User: The target is a cupin type-2 domain-containing protein from Actinomycetes, possibly just one domain of it, and the binder is an antibody Fv. Where do they meet?

Target: MEDQVWQPLVTVEGLPLTGGEGRFRLLETAESGLAYLIHYPAGVASPTHAHDHDSIVYVLSGRIRGTVDGVEAELEPGASILHPRGVDHHVEALTDSMWVEFKSPLPRRPPIA

Starting Fv: VH: QVQLVQSGAEVKKPGSSVKVSCKASGGNFNHLPVSWVRQAPGQGLEYLGWIYPNNGITKYNEKFKGRVTITADKSTSTAYMELSSLRSEDTAVYYCARGGSGGGGKSGALAYWGQGTMVTVSS VL: DVVMTQSPLSLPVTLGQPASISCRSSQSLVQNNGKNYLYWFQQRPGQSPRRLIYKASNRDSGVPDRFSGSGSGTDFTLKISRVEAEDVGVYYCMQGIQSLRTFGQGTKLEIK

Model: The target's site combines strands carrying Val68, Val71, Glu72, Ala73, Ile81 and Leu82 with loops carrying Pro47, Thr48, Asp69 and Arg85 through Asp88. All structures and binding outcomes here are computed predictions, with no measurement behind them.

Antibody residues are marked HC for heavy chain or LC for light chain, and unmarked residues belong to the target. Numbering runs sequentially along each chain. Each candidate is compared with the working design, the best so far.

User: Could HC I57R/A109P weaken the interaction with the target?

Model: Unlikely; it is predicted to strengthen it. In CDR-H2, HC Ile57 has no steady contact, whereas arginine just reaches Glu72, a complementary charge. HC position 109 in CDR-H3 grazes Asp69 before and after, and HC Ser107 gains a hydrogen bond to the Gly86 backbone. Proline may steady that loop, but neither edit can be credited alone. Both enter the working design.

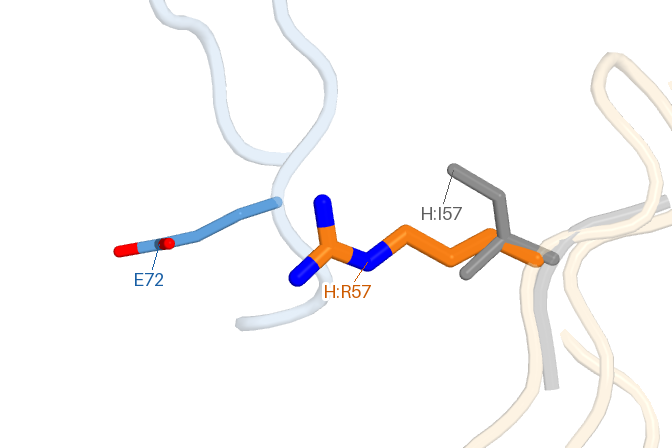
HC I57R beside target Glu72, with the old side chain gray, the new one orange and target residues blue. Only one of the repeated predictions is pictured each time, with dashes for its possible hydrogen bonds; the description keeps to bonds found in a majority of the models.

User: Summarise the binding consequence of HC L32T.

Model: Reduced binding is predicted. HC Leu32 in CDR-H1 rests against Val87, which the shorter, more polar threonine hardly reaches. The lost hydrophobic packing probably outweighs a new hydrogen bond from HC Arg57 to the Glu72 backbone. Leucine stays.

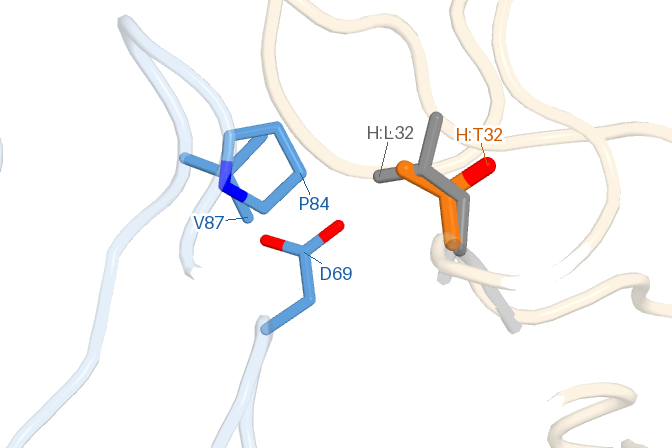
HC L32T with target Asp69, Pro84 and Val87.

User: Does HC L32W with LC S99R leave binding intact?

Model: No, it severely impairs predicted binding. HC Leu32 ordinarily meets Val87, and LC Ser99 in CDR-L3 sits against Val71. The larger replacements may crowd these spots, but this candidate has no reliable modelled placement, so contacts cannot settle the cause. Neither edit is kept.

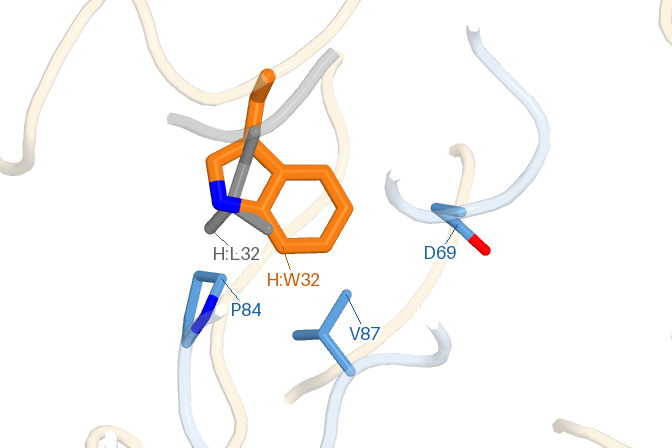
HC L32W with target Asp69, Pro84 and Val87.

User: If HC P33Q and LC Q31R were made, would you call the result a stronger or weaker binder?

Model: Much weaker, by prediction. Glutamine keeps HC Pro33's contacts with Asp69 and Val71 and adds hydrogen bonds to Asp69. In CDR-L1, arginine lies against Thr48 as LC Gln31 does. Elsewhere, however, HC Tyr52 loses Ile81, and LC Asn32 and LC Arg101 lose their hydrogen bonds to the backbones of Thr48 and Asp69, respectively. This suggests that local gains come at the expense of the wider fit. Both edits are dropped.

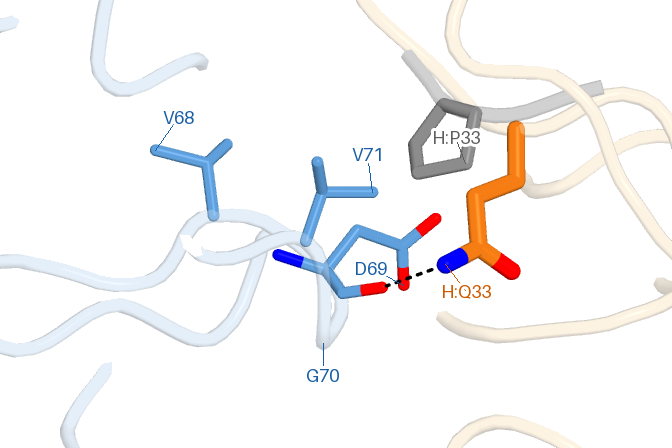
HC P33Q with target Val68, Asp69, Gly70 and Val71.

User: What's the likely effect of HC N55L/G103D?

Model: Likely no real change. HC Asn55 in CDR-H2 brushes Glu72 and Ala73, while leucine settles against Leu75. HC position 103 in CDR-H3 only skims Arg85 either way. HC Pro109 gains packing against Asp69 as LC Gln31 loses it against Thr48, so the changes may cancel. The working design stands.

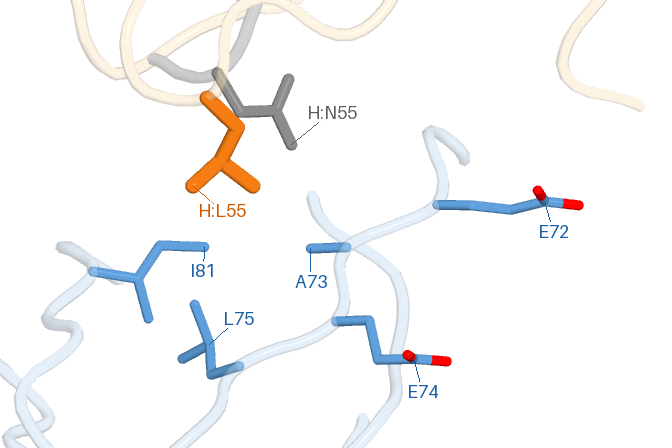
HC N55L with target Glu72, Ala73, Glu74, Leu75 and Ile81.

User: Could HC G100P with LC S99F weaken the interaction?

Model: Yes, it is expected to weaken it greatly. HC Gly100 in CDR-H3 lightly touches Val87, and LC Ser99 meets Val71. The candidate's own contacts are too uncertain to read. Proline might restrict the loop, or phenylalanine might be too bulky. Neither is carried forward.

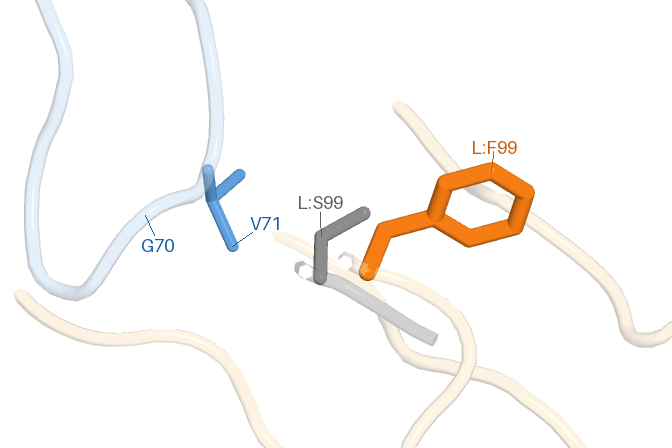
LC S99F, laid onto the working design's pose, with target Gly70 and Val71.

User: Sum up what HC N28T/Y52R does to binding.

Model: Predicted binding falls. HC Tyr52 in CDR-H2 covers Val68, Val71, Ala73 and Ile81, while arginine retains only Ile81, plausibly because a flexible, charged side chain suits this hydrophobic patch poorly. In CDR-H1, threonine gives up HC Asn28's faint contact with Leu82, which may also matter. Packing again appears at HC Pro109 and disappears at LC Gln31. The pair is set aside.

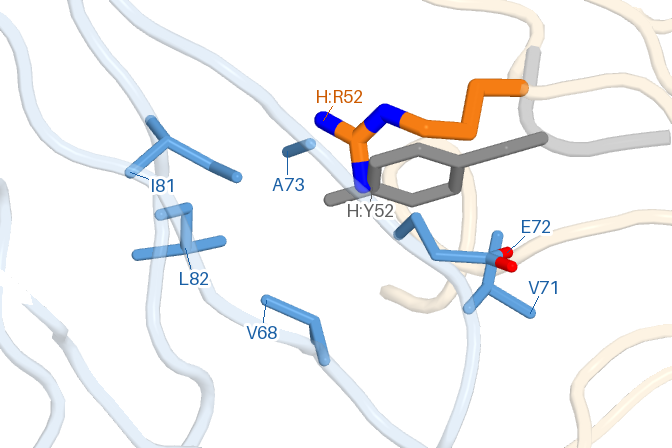
HC Y52R with target Val68, Val71, Ala73 and Ile81 among the residues drawn.

User: Does binding survive HC H31L/G99N intact?

Model: No, modelled binding suffers badly. HC His31 in CDR-H1 leans on Leu82, and HC Gly99 in CDR-H3 grazes Asp69. With no dependable arrangement for the edited complex, contacts cannot say which edit is responsible. Both original residues remain.

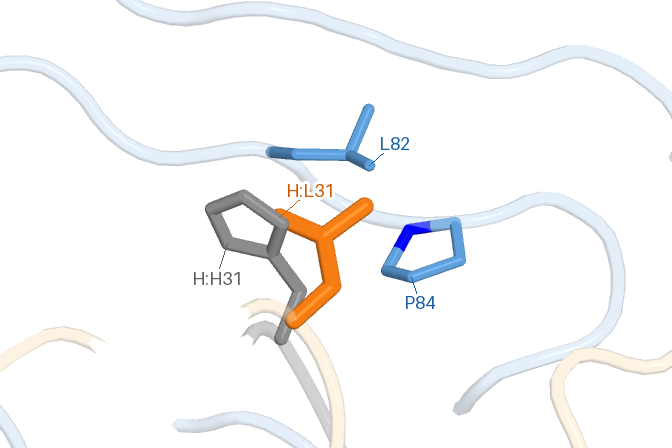
HC H31L, laid onto the working design's pose, with target Leu82 and Pro84.

User: With HC N55T, would you call the binder stronger or weaker?

Model: Stronger, in the prediction. HC Asn55 brushes Glu72 and Ala73, and threonine brushes only Ala73, so the benefit looks indirect. HC Lys59 gains a salt bridge with Glu72, and HC Pro109 closes against Asp69. Threonine's branch next to the backbone may shape CDR-H2 in a way that asparagine and leucine do not. The edit joins the working design.

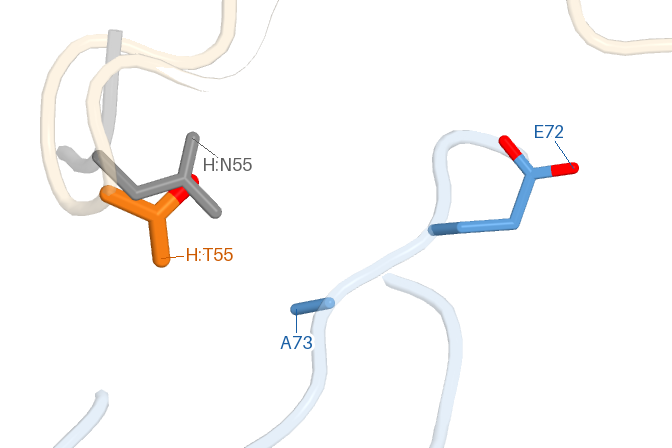
HC N55T with target Glu72 and Ala73.

User: What effect is HC N28L/Y52F likely to have?

Model: A predicted gain in binding. Phenylalanine covers the same Val68, Val71, Ala73 and Ile81 as HC Tyr52, and leucine skims Leu82 as HC Asn28 does, so the contacts do not explain it. Both edits remove polar groups near hydrophobic surface, which may make burial easier, though their shares are unknown. Both are carried forward.

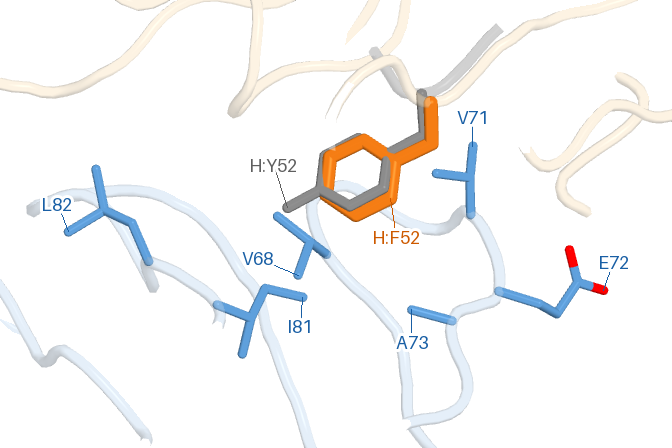
HC Y52F with target Val68, Val71, Ala73 and Ile81 among the residues drawn.

User: Could LC N33Y/Y37W loosen the hold on the target?

Model: Yes, weaker binding is expected. In CDR-L1, LC Asn33 hydrogen-bonds to the Thr48 backbone and LC Tyr37 to Asp88. Both bonds vanish: LC Tyr33 lies against Leu15 and Pro16, and LC Trp37 against Thr48 and Asp88. LC Gln31 also loses its packing against Thr48. The new packing and a salt bridge from LC Lys35 to Asp88 apparently fail to compensate, and neither edit stays.

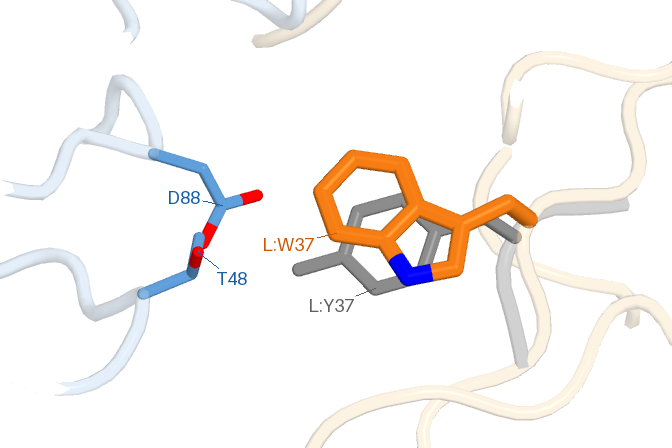
LC Y37W with target Thr48 and Asp88.

User: Summarise the consequence of HC S107H with LC S99K.

Model: Sharply reduced binding is predicted. Histidine preserves HC Ser107's hydrogen bond to the Gly86 backbone. LC Ser99 now touches Val71 and hydrogen-bonds to Glu72, whereas lysine leaves Val71 and forms a salt bridge with Glu72. HC Arg57 loses its packing against Glu72, as does LC Gln31 against Thr48. Every candidate enlarging LC Ser99 fares far worse, suggesting limited room, although each carries a second edit. The working design is unchanged.

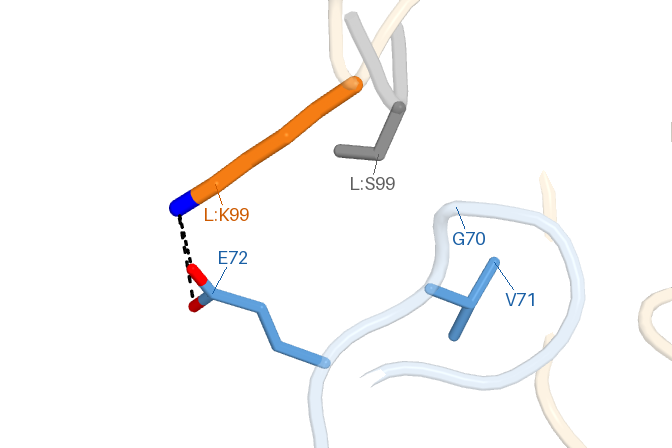
LC S99K with target Gly70, Val71 and Glu72.

User: Does HC G103S with LC N32S leave binding intact?

Model: Yes, predicted binding is essentially untouched. HC position 103 loses its marginal contact with Arg85. Serine gives up LC Asn32's hydrogen bond to the Thr48 backbone and most of its contact with Pro47. LC Gln31 switches from packing against Thr48 to hydrogen bonding with it, perhaps compensating. Neither edit is adopted.

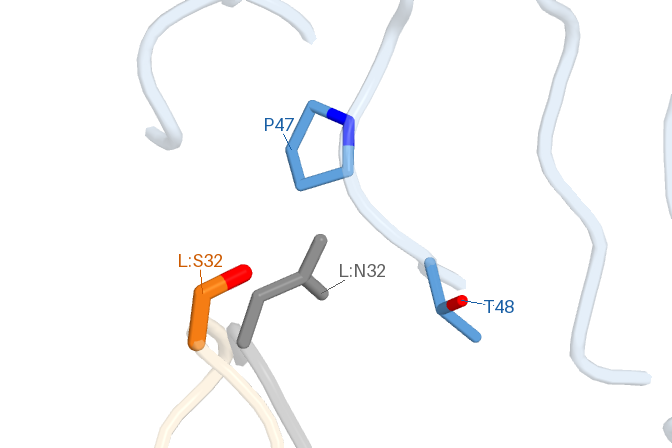
LC N32S with target Pro47 and Thr48.

User: If LC N33L were made, would the binder be stronger or weaker?

Model: Weaker, as modelled. Leucine reaches Leu15, but its side chain cannot replace LC Asn33's hydrogen bond to the Thr48 backbone. HC Pro33 and HC Pro109 also lose their packing against Asp69, and LC Gln31 against Thr48. As with tyrosine here, hydrophobic contact seems a poor substitute for a polar anchor. Asparagine stays.

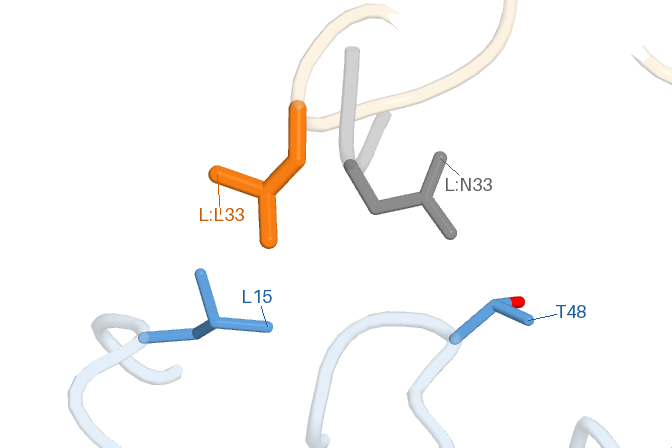
LC N33L with target Leu15 and Thr48.

User: Which design ranks highest overall?

Model: The one carrying HC N28L/Y52F/N55T/I57R/A109P, with the light chain unchanged. It is predicted to bind far better than the start, and its interface is modelled with confidence.

Final Fv: VH: QVQLVQSGAEVKKPGSSVKVSCKASGGLFNHLPVSWVRQAPGQGLEYLGWIFPNTGRTKYNEKFKGRVTITADKSTSTAYMELSSLRSEDTAVYYCARGGSGGGGKSGPLAYWGQGTMVTVSS VL: DVVMTQSPLSLPVTLGQPASISCRSSQSLVQNNGKNYLYWFQQRPGQSPRRLIYKASNRDSGVPDRFSGSGSGTDFTLKISRVEAEDVGVYYCMQGIQSLRTFGQGTKLEIK

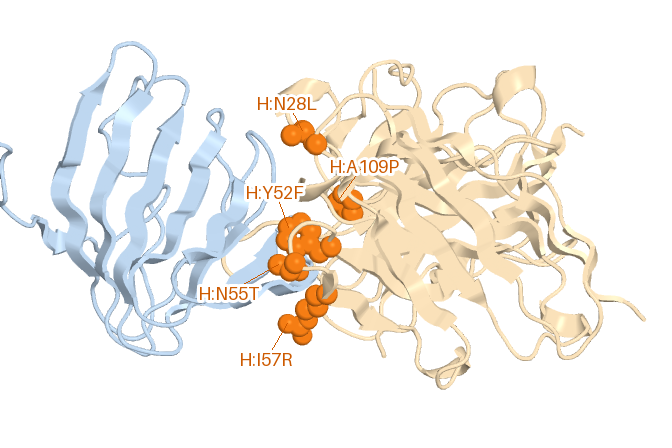
The whole final complex, with the target pale blue, the binder pale orange and side chains that differ from the start as orange spheres.

User: What does this target want from a binder?

Model: The predictions favor hydrophobic cover from the heavy chain: HC Phe52 over Val68, Val71, Ala73 and Ile81, HC Trp50 and HC Pro33 on Val71, and HC Leu32 on Val87. Alongside these, HC His31 meets Leu82, and positive HC Arg57 and HC Lys59 meet Glu72, with threonine preferred at HC position 55.

At the target's loops, they favor polar partners: LC Asn33 for Thr48, LC Tyr37 and LC Lys55 for Asp88, LC Arg101 for Asp69, and HC Gly102 and HC Ser107 for the backbones of Arg85 and Gly86.

They disfavor threonine at HC position 32 and trading LC Asn33's hydrogen bond for hydrophobic contact. On the less certain evidence of paired edits, they also favor keeping LC Ser99 small, keeping arginine out of HC position 52, and preserving HC Pro33, HC Gly99 and HC Gly100.